The target was the CheW-like domain-containing protein from Acinetobacter wuhouensis.

Target sequence: MLVKDNFLGIIDQNDLCIQFMVNHDHSILVDIPIPELDGSYTKNTTLIGALQIVYELDAMIQIEDIDNLQFEKW

Starting antibody Fv, numbered sequentially along each chain: VH: QVQLKESGPGLVAPSQSLSITCTVSGFSLTNYTVNWIRQPPGKGLEWLGMIYGSGRTVYNSALKSRLSITKDNSKSQVFLKMNSLQTDDTARYYCARTNYPTPDEPYGTYWGQGTLVTVSA VL: DIQMTQTTSSLSASLGDRVTISCRASHDIAFLLNWYQQKPDGTLKLLIYYISELKSGVPSRFSGSGSGTDYSLTISNLEQEDVATYFCQQFRGTPYTFGGGTKLEIK

The predicted pose of the binder on its target:
């Protein structure tokens, strides 16, 4: 069962944090906080798209490798 | 409608450089990744590299010293350059778009028709 | 680099047959596997992504299966239009390597 508050956080070798949260419509919010900029890079994806990102993170991807990220100020 | 089309020189002499243009339509290059792939006649497919929407590139390490991928977002064009051509660089060269899925768009790969490049003296 | 192996380079079958094309990865590629069809004129299209997901417009007689390192493409009820070369591709890690291809012919 998918609920809004479900979330997964991943921190890579460079202290990049990528968070995955389930939206009300069951899509997945990808959230990459950048505290230095007081905001986050975000996009919506599907569960399988989020899994693809997780597996690609094992290959040390960078934030610009994830297409269609938008920056959202906090 | 997503379309990609490669345009290249056809015939190139050894030791010279190859330049191929992938012209795209139906999507913005700032939002999608474009890959380059080649196929020597009668052989399999070899992934050459890609350029992300951001402009960051990744190359096949076997060819990295000879490859450059760039783009012009405003002209909807992606460029492949390969230096120091040899006869075994003869191949059909393809560009292909890939994407991460969104709630509105599933994962997909869209190919150009490919352009034949012959490296011959 | 992850090597993709299609041990069968050529396959001959009859109209109406069910054929299976195998693909093996040198490393675990999770679910990050595509199948492509290349027609004799050189045009390529995506048939299946994420091991088993059919691309829109692809006939349901195509299916994909597998996990870990072992994958297969199955074509049921073979038709003349299925004459093509079939490639698997992993996109777990760069370079995004392809299998050597399996050429399917109708006898």
């Amino acid at each position: 069962m998918l609920v809004k508050d479900n979330f997964l956080g991943i921190i890579d070798q460079n202290d990049l944090c990528i968070q995955f949260m389930v939206n009300h419509d069951h899509s997945i919010l990808v959230d990459i906080p950048i505290p230095e900029l007081d905001g986050s890079y975000t996009k919506n994806t599907t569960l399988i798209g989020a899994l693809q990102i997780v597996y690609e993170l094992d290959a040390m991807i960078q934030i610009e490798d994830i297409d269609n990220l938008q920056f959202e100020k906090w | 409608q997503v379309q990609l089309k490669e345009s290249g020189p056809g015939l190139v002499a050894p030791s010279q450089s190859l330049s191929i243009t992938c012209t795209v339509s139906g999507f913005s290059l700032t939002n999608y990744t474009v890959n380059w792939i080649r196929q020597p006649p009668g052989k399999g497919l070899e992934w050459l590299g890609m350029i992300y929407g951001s402009g960051r590139t990744v190359y096949n390490s076997a060819l990295k010293s000879r490859l450059s991928i760039t783009k012009d977002n405003s002209k909807s064009q992606v460029f492949l350059k390969m230096n120091s051509l040899q006869t075994d660089d003869t191949a059909r060269y393809y560009c292909a778009r890939t994407n991460y899925p969104t709630p509105d768009e599933p994962y997909g790969t869209y190919w150009g028709q490919g352009t034949l490049v012959t490296v011959s003296a | 680099d992850i090597q993709m192996t299609q041990t069968t380079s050529s396959l001959s079958a009859s109209l109406g047959d069910r054929v299976t094309i195998s693909c093996r990865a040198s490393h675990d590629i999770a679910f990050l596997l595509n199948w492509y069809q290349q027609k004799p004129d050189g045009t390529l299209k995506l048939l299946i992504y994420y091991i088993s997901e059919l691309k829109s417009g692809v006939p349901s007689r195509f299916s994909g299966s597998g996990s870990g390192t072992d994958y297969s493409l199955t074509i049921s009820n073979l038709e003349q239009e299925d004459v093509a070369t079939y490639f698997c591709q992993q996109f777990r890690g760069t370079p995004y390597t392809f299998g050597g291809g399996t050429k399917l012919e109708i006898k």

All structures and outcomes reflected a prediction model's view of the interface, and none was measured in a laboratory.

Design 1 changed L to F at position L:32 (H: and L: mark the binder's heavy and light chains; target residues carry no prefix). The leucine had rested against Q52. In silico, the variant underperformed the starting Fv, which remained the working design, the best so far and the basis for further substitutions. No reliable binding pose emerged, possibly because the larger ring did not fit beside Q52.

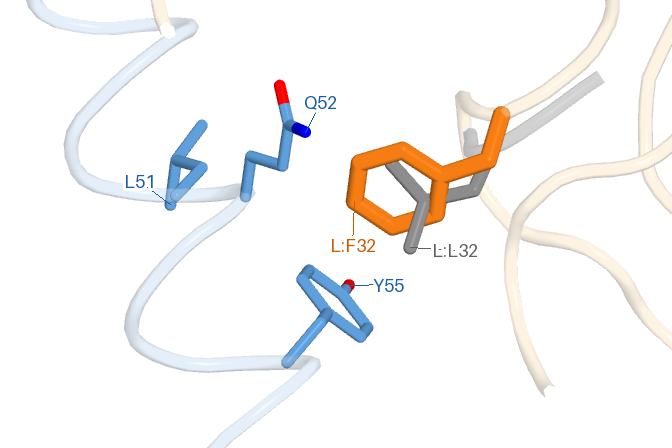
L to F at position L:32, with the old side chain in gray, the new one in orange and target residues L51, Q52 and Y55 in blue. In every panel, a dashed line is a polar contact in that particular model; a bond that most other predictions lack is treated as absent in the text.

Design 2 substituted Y to K at position H:32, where the tyrosine had only grazed D67. It performed about as well as the working design and was not kept. Lysine also made little contact with D67, suggesting that the added charge was poorly placed to pair with it.

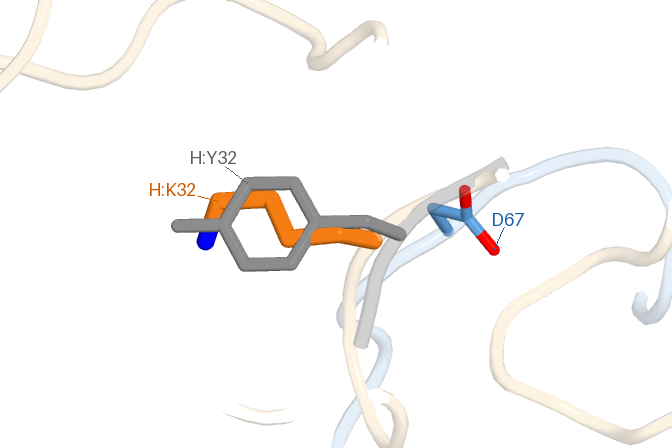
Y to K at position H:32, beside target residue D67.

Design 3 combined R to T at position H:56 with Y to L at position L:96. H:R56 had hydrogen-bonded to Q62, lain against Q62 and E64, and formed a salt bridge with D65, whereas L:Y96 had no consistent target partner. The pair roughly matched the working design and was set aside. H:T56 only brushed E64 and D65, and H:S54 lost its packing against E64, while L:L96 and L:T94 both reached M60. These gains and losses may have cancelled, or each may have mattered little.

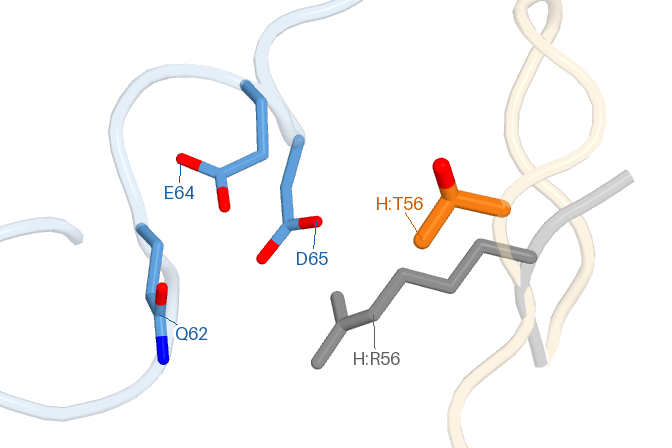
R to T at position H:56, with target residues Q62, E64 and D65.

In design 4, the arginine that engaged Q62, E64 and D65 was changed alone, R to H at position H:56. Predicted performance was essentially unchanged, and the working design stood. Histidine made only marginal contact with E64 and D65, implying that the salt bridge contributed little, as is common for solvent-exposed ion pairs.

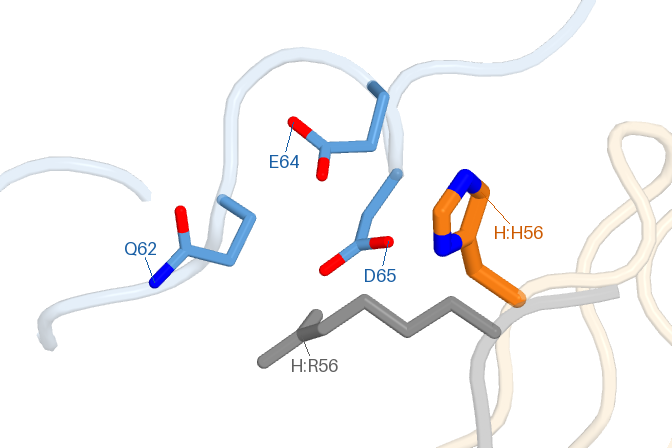
R to H at position H:56, near target residues Q62, E64 and D65.

Design 5 paired R to K at position H:56 with Y to N at position L:50. The arginine had contacted Q62, E64 and D65; the tyrosine had packed against I48 and Q52 and hydrogen-bonded to Q52. This design underperformed by a wide margin in silico, and the Fv could not be placed confidently on the target. Since H:56 had tolerated other residues, loss of the tyrosine ring was the likelier cause, although the two effects were not separated.

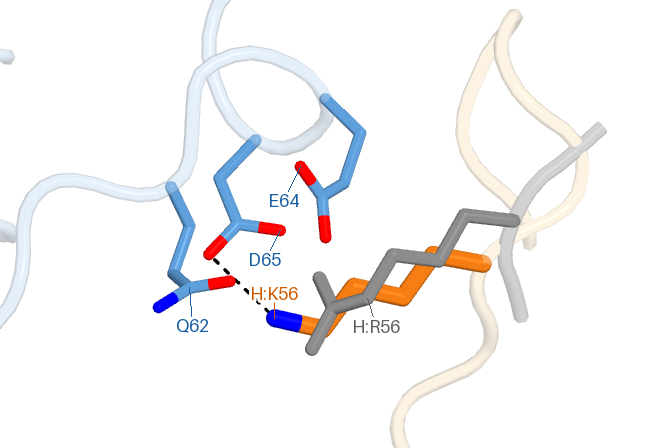
R to K at position H:56, alongside target residues Q62, E64 and D65.

Design 6 introduced P to I at position H:101, in CDR-H3. The proline had sat against G49 and made a backbone hydrogen bond to T45. In silico, the substitution greatly underperformed the working design, leaving no dependable pose. Proline's ring may have held the loop in shape for that bond, and a branched side chain may have been too bulky so close to the target helix.

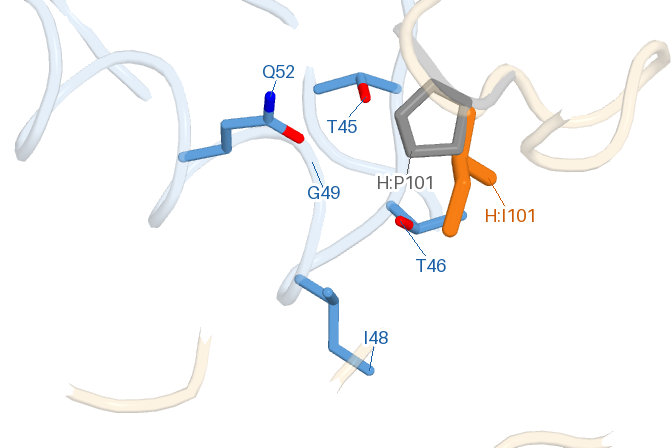
P to I at position H:101, with target residues T45, T46, I48, G49 and Q52.

Design 7 carried R to E at position H:56 and Y to I at position L:50, replacing the salt-bridge partner of D65 and the ring that met I48 and Q52. It underperformed severely in silico, and its binding geometry was unresolved. Glutamate could have been repelled by E64 and D65, while the isoleucine side chain could not hydrogen-bond to Q52. Either or both may have been responsible.

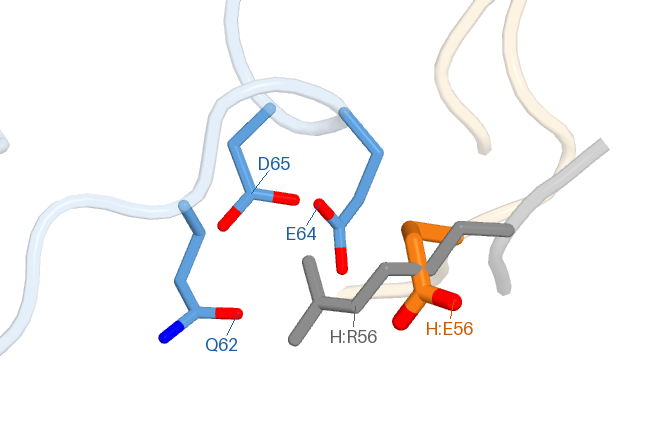
R to E at position H:56, beside target residues Q62, E64 and D65.

Design 8 joined R to A at position H:56 with F to L at position L:31. The arginine had reached Q62, E64 and D65, and the phenylalanine had covered a helical patch of I48, L51, Q52 and Y55. The combination underperformed the working design in silico and gave no trustworthy pose. Leucine plausibly covered this largely hydrophobic patch less fully than a flat ring, though the alanine could also have contributed.

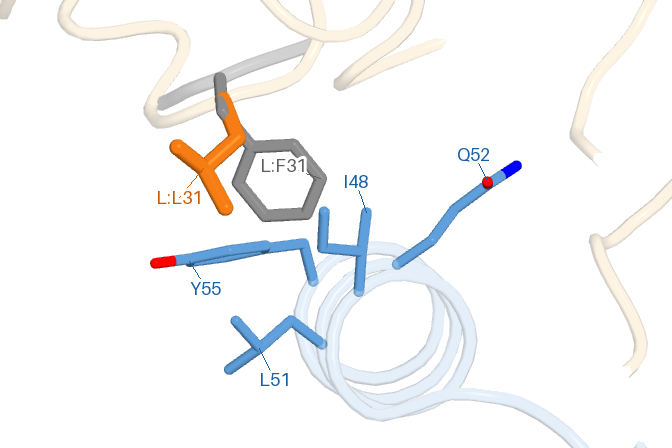
F to L at position L:31, with target residues I48, L51, Q52 and Y55.

Design 9 made a single substitution, Y to S at position L:50, at the contact with I48 and Q52. It underperformed in silico, with no well-defined complex. This showed that the tyrosine mattered by itself. Serine retained a hydroxyl but was probably too short to reach Q52 or cover I48.

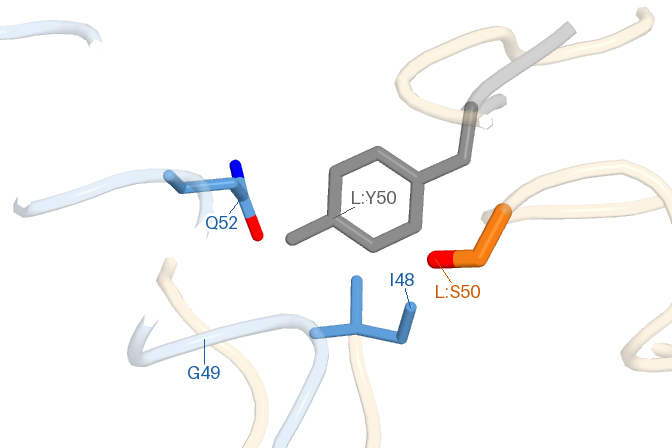
Y to S at position L:50, near target residues I48, G49 and Q52.

In design 10, Y to V at position H:52 replaced a ring that had leaned on D65. The result was about level with the working design, which was retained. Valine still packed against D65, so a smaller nonpolar side chain appeared sufficient there.

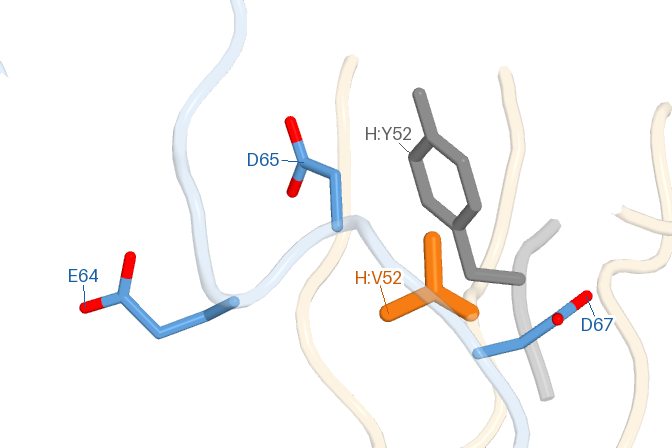
Y to V at position H:52, with target residues E64, D65 and D67.

Design 11 changed L to R at position L:32 and Y to I at position L:50. Both original residues had contacted Q52, and the tyrosine had also touched I48. The variant heavily underperformed the working design in silico, and its contacts could not be assigned with confidence. Adding a long, charged side chain while removing a hydrogen-bonding ring probably disrupted the fit around Q52, but the share of each was unknown.

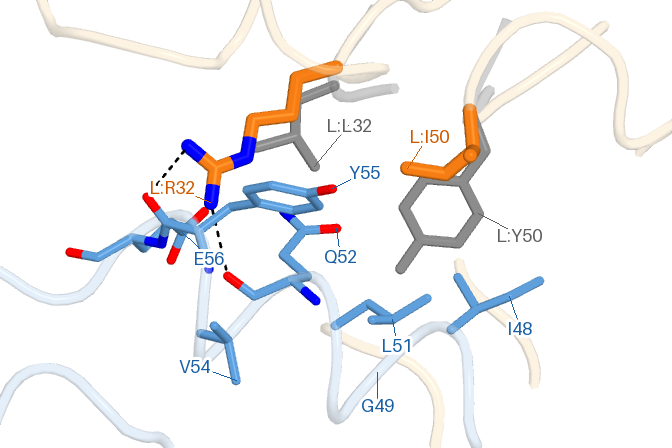
L to R at position L:32 and Y to I at position L:50, with target residues including I48, Q52 and Y55.

Design 12 brought together P to R at position H:103 and Y to R at position L:50. The proline had lain against N44 and T45 on a target strand, and the tyrosine against I48 and Q52. In silico, the pair underperformed by a large margin and yielded no convincing pose. Flexible, charged arginines may have been poor replacements for compact rings, though the effect at H:103 was not isolated.

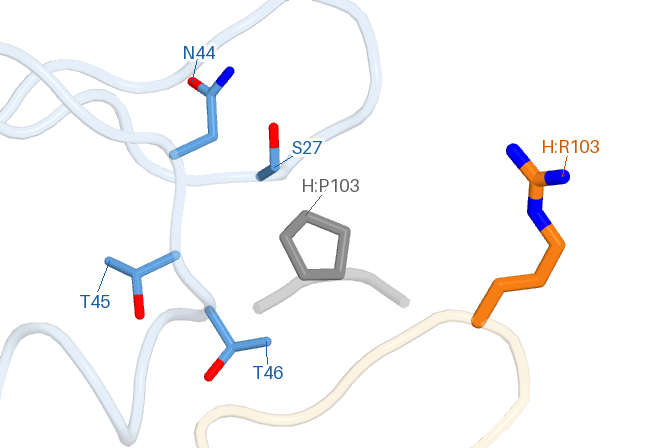
P to R at position H:103, with the variant laid onto the earlier design's pose near target residues S27, N44, T45 and T46.

Design 13 substituted Y to R at position H:32 and T to I at position H:33. The tyrosine had scarcely reached D67, whereas the threonine had hydrogen-bonded to it through both backbone and side chain. Computed performance stayed about the same, and neither substitution was adopted. H:R32 skimmed D67 and N68, H:I33 packed against D67 without the hydrogen bonds, and H:S54 lost its packing with E64. Those bonds were apparently dispensable, or were offset by the new packing and nearby positive charge.

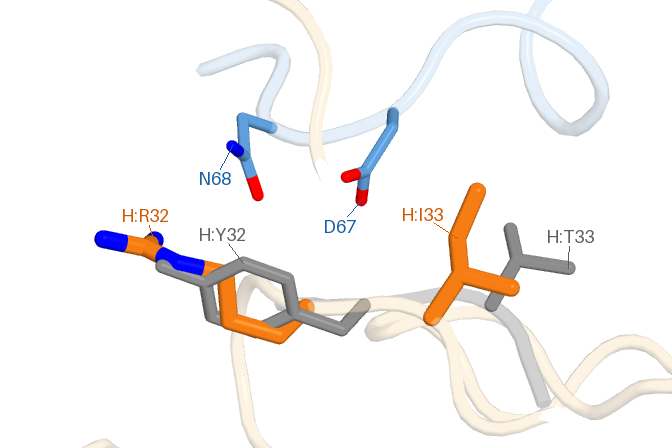
T to I at position H:33 and Y to R at position H:32, beside target residues D67 and N68.

Design 14 made the substitution R to L at position H:56, opposite Q62, E64 and D65. It performed on a par with the working design and did not replace it. Leucine packed against E64 and H:Y100 gained contact with D67, while packing was lost between H:S54 and E64 and between H:P103 and N44. Again, a positive charge at H:56 seemed unnecessary.

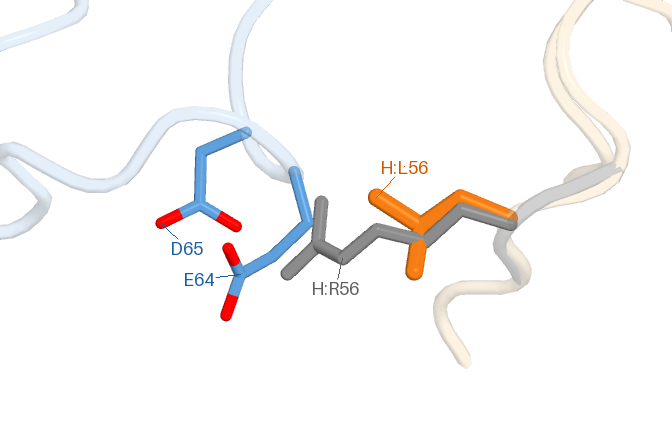
R to L at position H:56, with the old binder laid onto the new pose near target residues E64 and D65.

Design 15 combined Y to H at position H:100 with T to S at position H:102. The tyrosine had packed against Q52, I53 and E56 and hydrogen-bonded to E56; the threonine had only brushed N44, T45 and T46. The pair outperformed by a wide margin in silico and became the working design. H:H100 hydrogen-bonded to both Q52 and E56 and packed against Q52, while H:S102 remained peripheral. A smaller ring able to donate and accept hydrogen bonds may have suited this polar site, but serine could also have helped by altering the loop's flexibility.

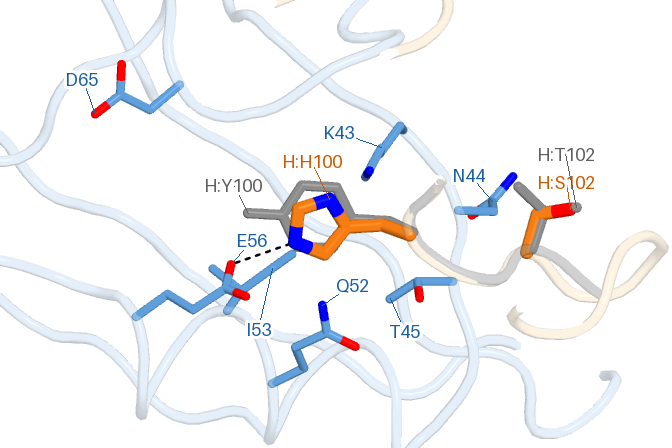
Y to H at position H:100 and T to S at position H:102, with target residues including N44, T45, Q52, I53 and E56.

On that background, design 16 added G to S at position L:93, where glycine had made no persistent target contact. It outperformed design 15 in silico and was carried forward. Serine had no steady target partner either, but H:H100 now packed against G49 and hydrogen-bonded to its backbone, giving up the bond to E56. Local contacts did not explain the gain; serine may have acted indirectly by stiffening CDR-L3.

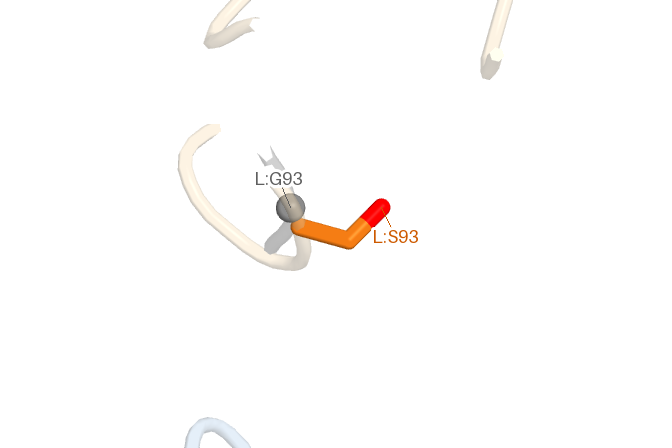
G to S at position L:93, with no target residue close enough to be drawn.

Design 17 changed F to Y at position L:31 and Y to E at position L:50. The phenylalanine had covered I48, L51, Q52 and Y55, while the tyrosine had rested on I48 and hydrogen-bonded to Q52. Against design 16, it greatly underperformed in silico. L:Y31 made no steady target contact, and L:E50 kept only the packing with I48. H:H100 shifted from G49 back to E56, L:L32 gained contact with Y55, and L:R92 lost its hydrogen bond to the Y55 backbone. Added polarity probably suited the hydrophobic helix face poorly, although neither substitution was tested alone.

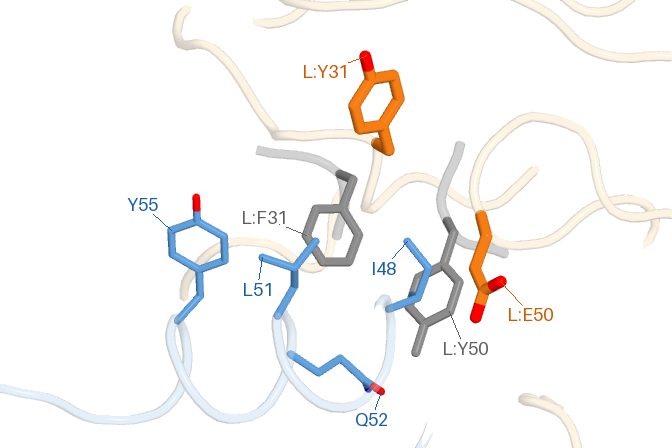
F to Y at position L:31 and Y to E at position L:50, with target residues I48, L51, Q52 and Y55.

Design 16 was the best overall, carrying Y to H at position H:100, T to S at position H:102 and G to S at position L:93. It far outperformed the starting Fv in silico, and its interface was predicted with moderate confidence.

Final sequence: VH: QVQLKESGPGLVAPSQSLSITCTVSGFSLTNYTVNWIRQPPGKGLEWLGMIYGSGRTVYNSALKSRLSITKDNSKSQVFLKMNSLQTDDTARYYCARTNHPSPDEPYGTYWGQGTLVTVSA VL: DIQMTQTTSSLSASLGDRVTISCRASHDIAFLLNWYQQKPDGTLKLLIYYISELKSGVPSRFSGSGSGTDYSLTISNLEQEDVATYFCQQFRSTPYTFGGGTKLEIK

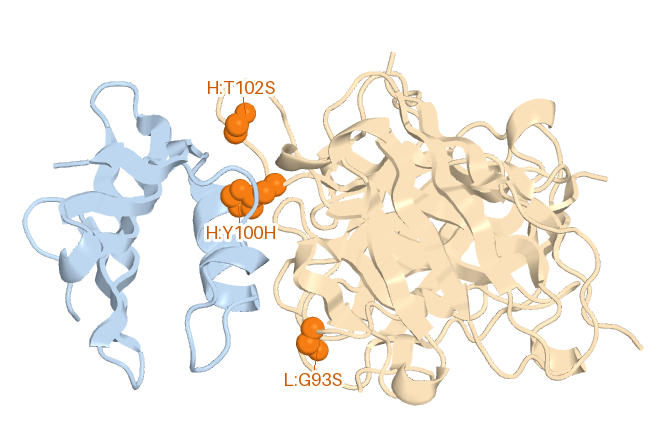
The whole final complex, with the target in pale blue, the binder in pale orange and side chains that differ from the start as orange spheres.

Overall, the predictions favored a close fit to the target helix spanning I48 to E56. On the light chain, this meant an aromatic L:F31 over the hydrophobic patch, a moderately sized L:L32 against Q52, and L:Y50 providing both packing with I48 and a hydrogen bond to Q52. On the heavy chain, they favored a rigid H:P101 beside T45 and G49, and the compact, polar H:H100 together with H:S102. In the final model, that histidine hydrogen-bonded to K43 and the G49 backbone and packed against T45, G49 and I53. Serine was preferred to glycine at L:93 despite lacking steady target contact.

Positions H:32, H:33, H:52 and H:56, facing the acidic stretch around E64, D65 and D67, accepted several replacements without clear gain or loss. The predictions disfavored phenylalanine at L:32, isoleucine at H:101 and every design that replaced L:Y50. Designs that replaced L:F31 or H:P103 also underperformed, but those positions were only ever changed alongside another.